Nanobody design against gem-associated protein 6

The target is gem-associated protein 6 isoform X2 from Neognathae.

Target sequence: MNDWQRKSPLDWETYVNKMVKVAAIEKHEYEGWVLTVDPVSASIVLATFLENEKVSISVVLGHAVQEVEILKEGDDEMKQRLSCIFAPEESKAYSPEELEKRKNNLKTWLETNHIPVTEQEREL

Starting nanobody, numbered sequentially along the chain: QVQLQESGGGLVQSGGSLRLSCAASRNILSFNTMGWYRQAPGNQRELVASIHRNGRIIYVDSVKGRFTISRDIAENTVYLQMNSLNPEDTAVYYCKGWEFDGNTLNPYWGKGTQVTVSS

Here is the predicted structure of the unmutated complex.
Amino acid sequence: MNDWQRKSPLDWETYVNKMVKVAAIEKHEYEGWVLTVDPVSASIVLATFLENEKVSISVVLGHAVQEVEILKEGDDEMKQRLSCIFAPEESKAYSPEELEKRKNNLKTWLETNHIPVTEQEREL
Amino acid sequence: QVQLQESGGGLVQSGGSLRLSCAASRNILSFNTMGWYRQAPGNQRELVASIHRNGRIIYVDSVKGRFTISRDIAENTVYLQMNSLNPEDTAVYYCKGWEFDGNTLNPYWGKGTQVTVSS
Repeated sequence: MNDWQRKSPLDWETYVNKMVKVAAIEKHEYEGWVLTVDPVSASIVLATFLENEKVSISVVLGHAVQEVEILKEGDDEMKQRLSCIFAPEESKAYSPEELEKRKNNLKTWLETNHIPVTEQEREL
Repeated sequence: QVQLQESGGGLVQSGGSLRLSCAASRNILSFNTMGWYRQAPGNQRELVASIHRNGRIIYVDSVKGRFTISRDIAENTVYLQMNSLNPEDTAVYYCKGWEFDGNTLNPYWGKGTQVTVSS
């Protein structure tokens, strides 16, 4: 379990709606706006705004994360744009049942939108 | 091919109501999100209301309590009920859908419908 995975769900929530650079294993780097962090696996879901109003969605697996650097904080307009893409209701309860519900909601959202779920993602 | 067609715009007195419709050429649940945007002359296009596939709804503050987004899945139509209209609501209203083609969200826009609110 790496340092990123050892954080709490409350810690991961502080990254939502921020532009980050994620350093991952094998010298991979990812940049984007954090839509959510999976509360079980610590996997990071990123949005990258492209030309012609297109938006790329990337999933960085929690076990592959080495470092997350906050590049900038989203303003109200950006938070609104991101919430249109994915906006699960926040919960103050972090019981195992609530964490599993949030994981299932994210998983369902990824599958419904045909976003690839890797072999490492399934080890959650 | 995706087509979105708005209707229901027009001229209305301040304090009046209008209902906009957006008919989609395919099942509206194929979109991650559908919504209404508006653009007044000289301004950028701005969000008014959106509805996520799972039914979650967002309104901008300036329309909360006055506008209601809804949908009829069987008719492939999204609605915007606009009550208590004022001249600041005058704009072209656009329907928008977001659809995935893999891991990329692609936007689709309707042609727009004019809403004019006279004082």

All structures and binding effects described here are computational predictions, not measurements.

The first candidate changes the binder's Arg53 to Gly and Arg56 to Tyr in CDR2, and Asn103 to Asp in CDR3. Arg53 rests against target Thr112 and hydrogen bonds to Asn113, Arg56 grazes target Ala87 and Pro88, and Asn103 pairs its backbone with that of target Ile57. Predicted affinity is lower, so the starting design remains the running best. Tyr56 settles against target Pro88, but Gly53 only brushes target His114 and Asp103 loses the backbone pairing. The lost hydrogen bonds may outweigh the new ring contact, though no single mutation can be blamed.

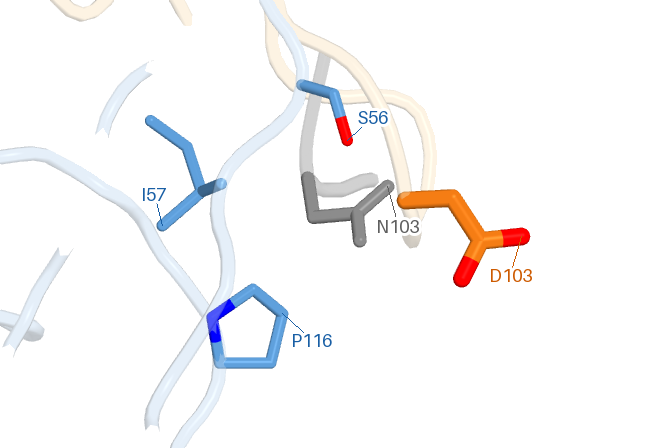
Binder Asn103 to Asp beside target Ser56, Ile57 and Pro116, with the old side chain in gray, the new one in orange and target residues in blue. Here and below, any dashes link polar atoms that lie close in one sampled model; only those that persist from model to model count as bonds in the text.

His52 to Tyr replaces a CDR2 residue that hydrogen bonds to target Trp109. The mutation is predicted to be deleterious and is dropped. Tyrosine bonds to the backbone of target Ser83 and Phe86 and lies along much of the stretch from Ser83 to Pro88. Meanwhile, binder Asn32 loses its bond to target Trp109, and binder Ile58 leaves target Cys84. The larger ring probably gains its contacts at the expense of its neighbors.

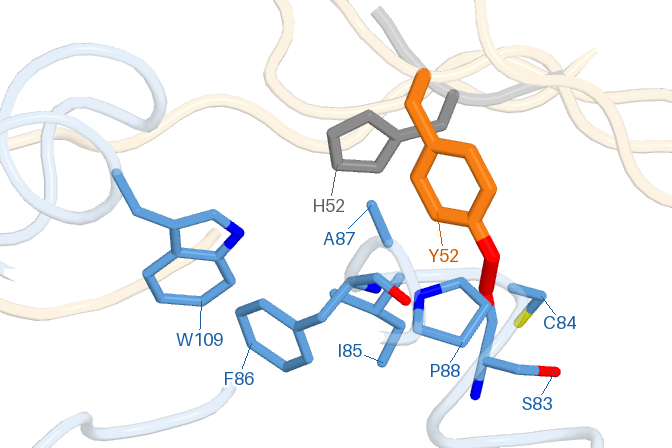
Binder His52 to Tyr, with target Ser83 through Pro88 and Trp109.

In CDR3, Gly102 to Asn adds a side chain where the binder only skims target Asn113, His114 and Ile115. The predicted effect is positive, and this candidate becomes the running best. Asn102 itself makes only faint contact with target Asn113 and His114, while binder Thr33 now sits against target Cys84. The local contacts do not explain the gain.

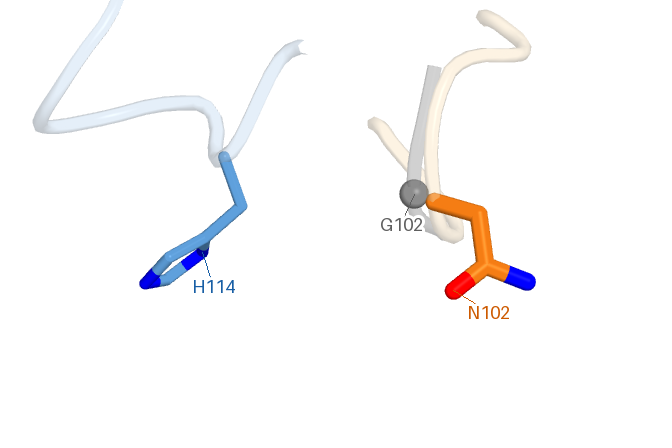
Binder Gly102 to Asn near target His114.

The next candidate combines Arg53 to Asp, Ile58 to Tyr and Phe100 to Asn. Arg53 contacts target Thr112 and Asn113, Ile58 lies against target Ser83 and Cys84, and Phe100 in CDR3 nestles among target Ile57, Trp109, Asn113 and Ile115. Predicted affinity is much lower, and none of the mutations is kept. Asp53 has no hydrogen bond to the target, Tyr58 just reaches target Gln80, and Asn100 retains only target Asn113. Taking an aromatic ring out of a largely hydrophobic site is a plausible cost, but it cannot be separated from the CDR2 losses.

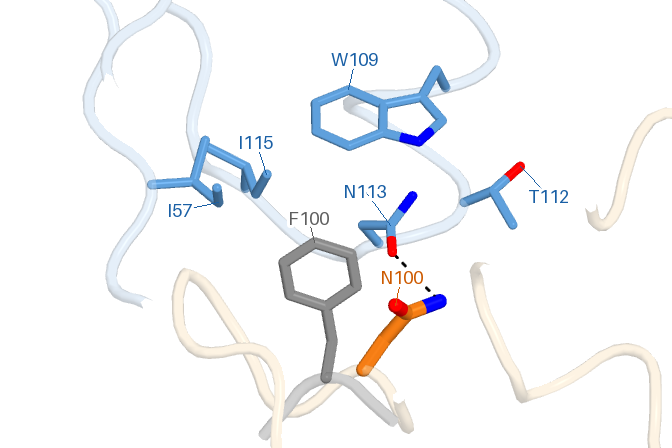
Binder Phe100 to Asn, with target Ile57, Trp109, Thr112, Asn113 and Ile115.

Asn106 to Ser shortens a CDR3 side chain in glancing contact with target Lys54. It is predicted to be neutral, and the running best keeps asparagine. Serine meets the lysine just as lightly, which suggests that either small polar residue serves in this setting.

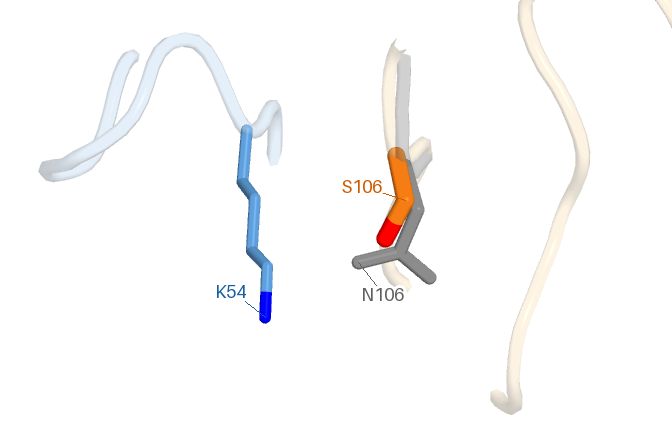
Binder Asn106 to Ser beside target Lys54.

Another candidate changes His52 to Asn. In the current running best, the histidine hydrogen bonds to the backbone of target Ile85 and leans on Ala87. Predicted affinity is essentially unchanged, so His52 stays. Asparagine gives up those interactions and only grazes target Ser83 and Cys84. Taken with the tyrosine result, this suggests that the position tolerates a smaller side chain more readily than a larger one.

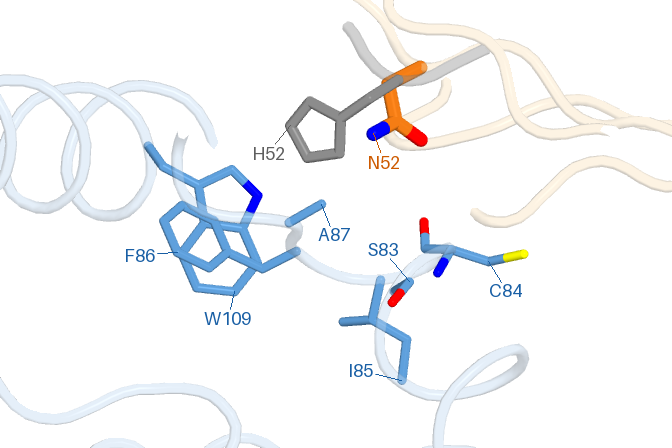
Binder His52 to Asn, with target Ser83 through Ala87 and Trp109.

Near the end of CDR3, Pro107 to His replaces a residue that lies against target Glu53 and Lys54. The predicted effect is strongly negative, and proline is retained. Histidine hydrogen bonds to both the side chain and the backbone of target Glu53, but no longer rests on Lys54. Farther away, binder Thr33 and Ile58 lose their packing against target Cys84, and binder His52 trades its bond to the target backbone at Ile85 for one at Ser83. Because proline restricts the backbone, it may hold CDR3 in a shape that seats the rest of the binder, a role that new hydrogen bonds would not replace.

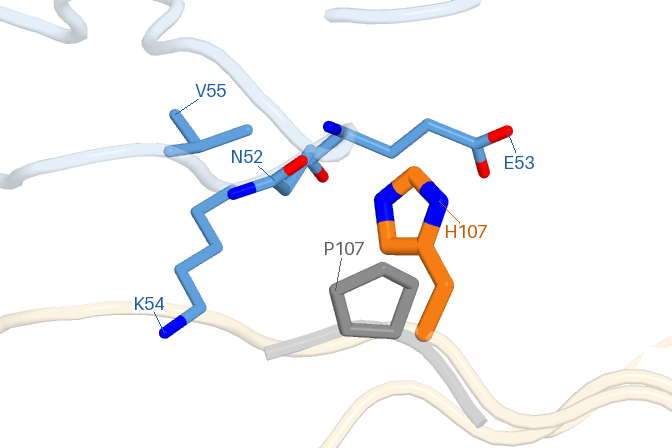
Binder Pro107 to His, with target Asn52, Glu53, Lys54 and Val55.

Thr104 to Ile alters a CDR3 residue that sits against target Lys54. Predicted affinity is higher, and Ile104 joins Asn102 in the running best. Isoleucine spans target Lys54 and Ser56, whose side chains lie on the same face of a strand. Like threonine, it is beta-branched and suits an extended backbone, and its larger nonpolar surface probably covers that face better. Other contacts shift as well: binder His52 and Arg53 reach target His114, binder Phe100 reaches target Pro116, and binder Asn32 loses its bond to target Trp109.

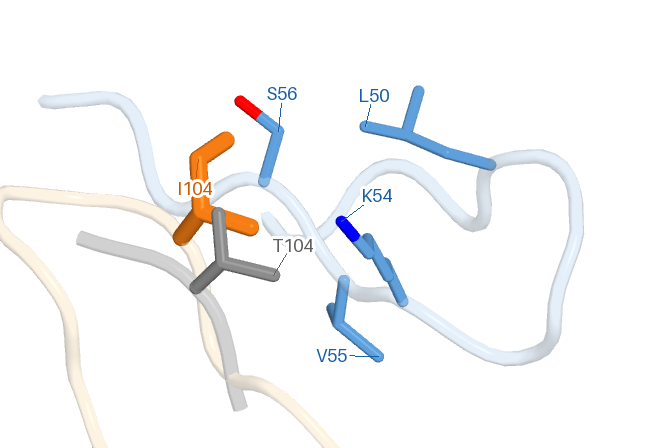
Binder Thr104 to Ile, with target Leu50, Lys54, Val55 and Ser56.

In CDR2, Ser50 to Glu lengthens a side chain that scarcely reaches target Cys84. The mutation is predicted to be neutral and is not carried forward. Glutamate and binder His52 now both press against Cys84, but binder Thr33 loses its packing there, and binder His52 and Arg53 leave target His114. The interface seems to exchange one set of contacts for another of similar worth.

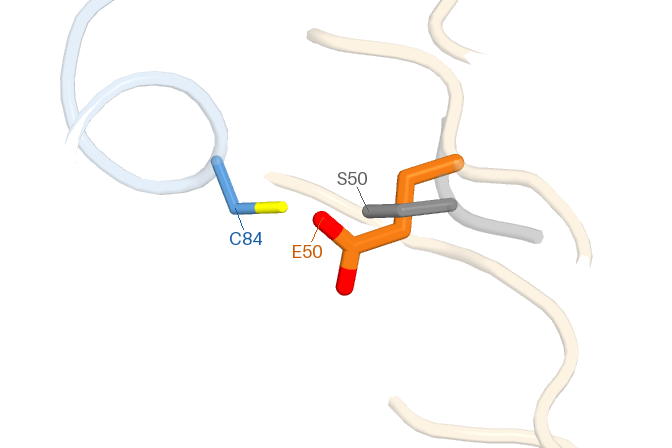
Binder Ser50 to Glu beside target Cys84.

Ser50 to Thr, Asn102 to Tyr and Leu105 to Asp are tried together. Ser50 and Asn102 make only light contact with target Cys84 and Pro116, respectively. Leu105 pairs its backbone with target Val55 and sets its side chain against Val55 and Ile85. The combination is predicted to be strongly deleterious, leaving the running best as it is. The model cannot place this variant reliably on the target, so there are no new contacts to interpret. Burying a charged aspartate between hydrophobic residues would be costly and is a likely cause, although the other mutations may contribute.

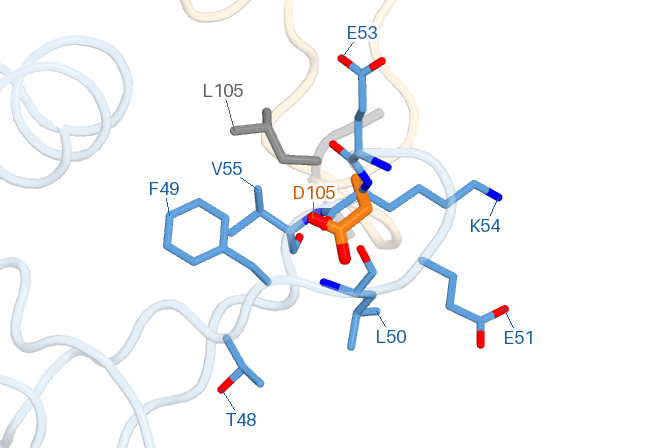
Binder Leu105 to Asp, overlaid on the earlier design's pose, with target Thr48 through Glu51 and Glu53 through Val55.

Asn102 to Ile puts a hydrophobic side chain where the binder brushes target Pro116. Predicted affinity stays about level, and the running best keeps Asn102. Isoleucine makes fuller contact with the proline, and binder Arg53 moves from target His114 back to Thr112 and Asn113, while binder Thr33 loses its packing against target Cys84. Any benefit from the added nonpolar contact appears small or offset by these shifts.

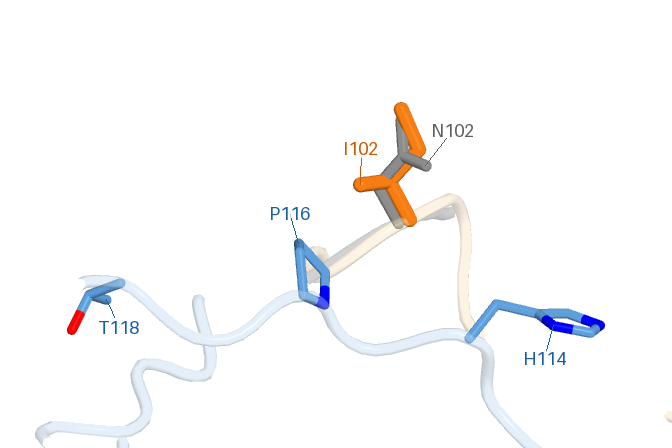
Binder Asn102 to Ile, with target His114, Pro116 and Thr118.

The next candidate changes the binder's Arg56 to Tyr, Ile57 to Thr and Asn102 to Gly. Arg56 now lies against target Ala87 and hydrogen bonds to the backbone of Pro88. Binder Ile57 has no persistent contact with the target, and Asn102 skims target Pro116. Together the mutations are predicted to be beneficial, and all three enter the running best. Tyr56 spreads across target Ala87, Pro88 and Glu90, Thr57 still lacks a stable contact, and Gly102 passes lightly over target Asn113 through Pro116. Binder Asn32 also regains hydrogen bonds to target Trp109 and Asn113. Aromatic rings often stack well against proline, making Tyr56 a plausible contributor. However, it is not tested alone and also appears in the unfavorable first candidate, so the credit belongs to the combination.

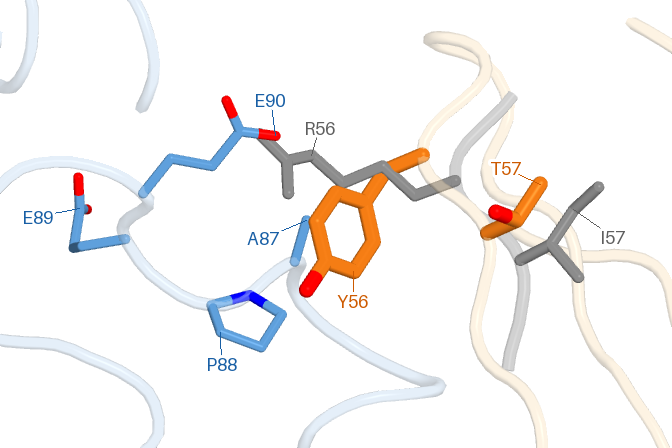
Binder Arg56 to Tyr and Ile57 to Thr, with target Ala87, Pro88, Glu89 and Glu90.

Within CDR3, Phe100 to Pro is combined with Gly102 to Leu and Asn106 to Lys. Phe100 occupies the site formed by target Ile57, Trp109, Asn113 and Ile115, and Gly102 skirts target Asn113 through Pro116. Asn106 by now both rests against target Lys54 and hydrogen bonds to it. The predicted effect is negative, and the candidate is set aside. Pro100 keeps only target Asn113, Leu102 adds no firm contact, and Lys106 stays against target Lys54 without the hydrogen bond. Binder Trp98 also leaves target Cys84 and Ile85. Vacating the hydrophobic site and bringing two positive charges together may each play a part.

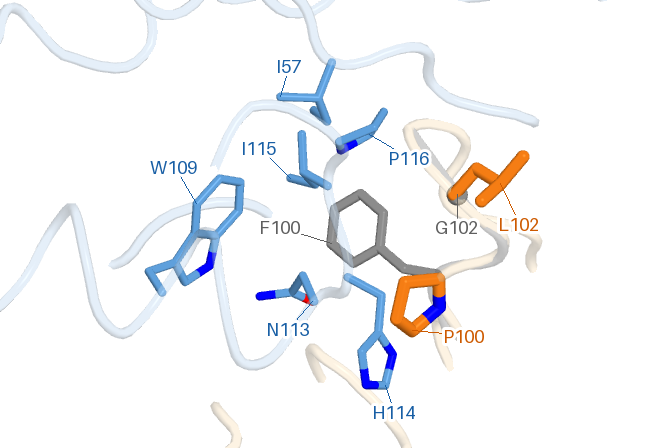
Binder Phe100 to Pro and Gly102 to Leu, with target Ile57, Trp109 and Asn113 through Pro116.

Another CDR3 candidate carries Phe100 to Val, Leu105 to Phe and Asn106 to Ser. Phe100 starts in the same site beside target Trp109, Leu105 contacts target Val55 and Ile85, and Asn106 bonds to target Lys54. Predicted affinity is lower, so the running best stands. Val100 contacts target His114 instead of the old site, and Ser106 lacks the hydrogen bond. Phe105 preserves the backbone pairing with target Val55 and extends its ring to target Ile57, Ile85, Phe86 and Ile115. It seems to take over part of the surface that Phe100 leaves, without making up for the combined changes.

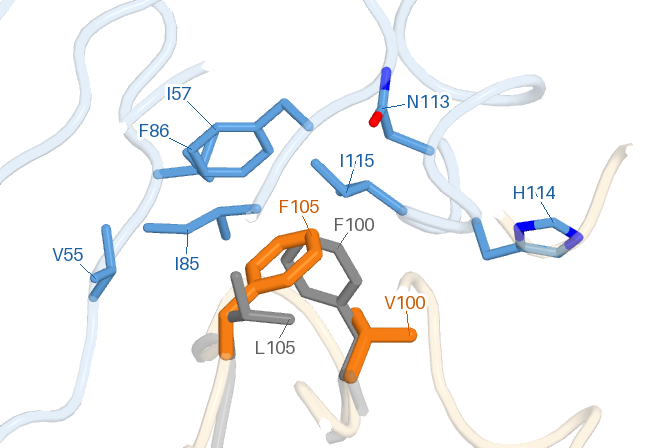
Binder Leu105 to Phe and Phe100 to Val, with target Val55, Ile57, Ile85, Phe86 and Asn113 through Ile115.

Tyr59 to Glu changes a CDR2 residue in marginal contact with target Gln80. The predicted effect is negligible, and tyrosine stays. Glutamate makes no lasting contact with the target, consistent with a peripheral position that contributes little.

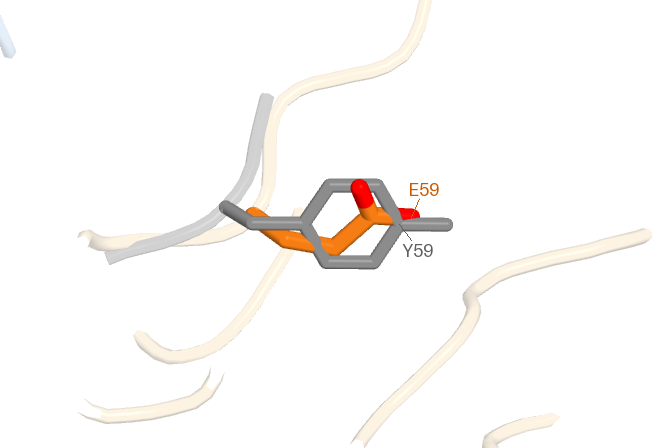
Binder Tyr59 to Glu, with no target residue close enough to be drawn.

The best design overall carries Arg56 to Tyr, Ile57 to Thr and Thr104 to Ile, with position 102 back at its original glycine. Its predicted affinity is much higher than that of the starting nanobody, and its interface is modelled with confidence.

Final sequence: QVQLQESGGGLVQSGGSLRLSCAASRNILSFNTMGWYRQAPGNQRELVASIHRNGYTIYVDSVKGRFTISRDIAENTVYLQMNSLNPEDTAVYYCKGWEFDGNILNPYWGKGTQVTVSS

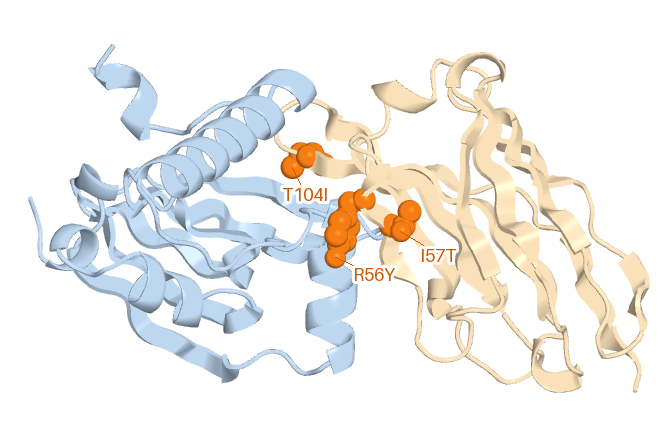
The final complex, with the target in pale blue, the binder in pale orange and the side chains that differ from the start as orange spheres.

The predictions favor a binder whose CDR3 runs along the target strand from Lys54 to Ile57. Binder Asn103 and Leu105 supply the backbone pairing, and isoleucine is preferred over threonine at 104, where it covers target Lys54 and Ser56. Large hydrophobic side chains appear to form the core: binder Trp98 and Leu105 against target Val55 and Ile85, and binder Phe100 among target Ile57, Trp109 and Ile115. Every candidate that replaces Phe100 or Leu105 has lower predicted affinity, though each carries other mutations too. The evidence for keeping binder Pro107 is more direct, since histidine there brings a large predicted loss by itself.

Around this core, the favored design uses binder Asn32, Thr33 and Arg53 for hydrogen bonds to the target's Cys84 and Ile85 backbone and its Trp109 and Asn113 side chains. Binder Leu47 and Ile58 give aliphatic cover to target Cys84, and Tyr56, in combination with Thr57 and Gly102, lies over the target loop at Pro88. Binder positions 50, 59, 102 and 106 each tolerate at least one substitution, and position 52 accepts histidine or asparagine. The predictions argue against a bulky tyrosine at 52 and histidine at 107, and less directly against a small side chain at 100, a charge at 105, or glycine or aspartate at 53.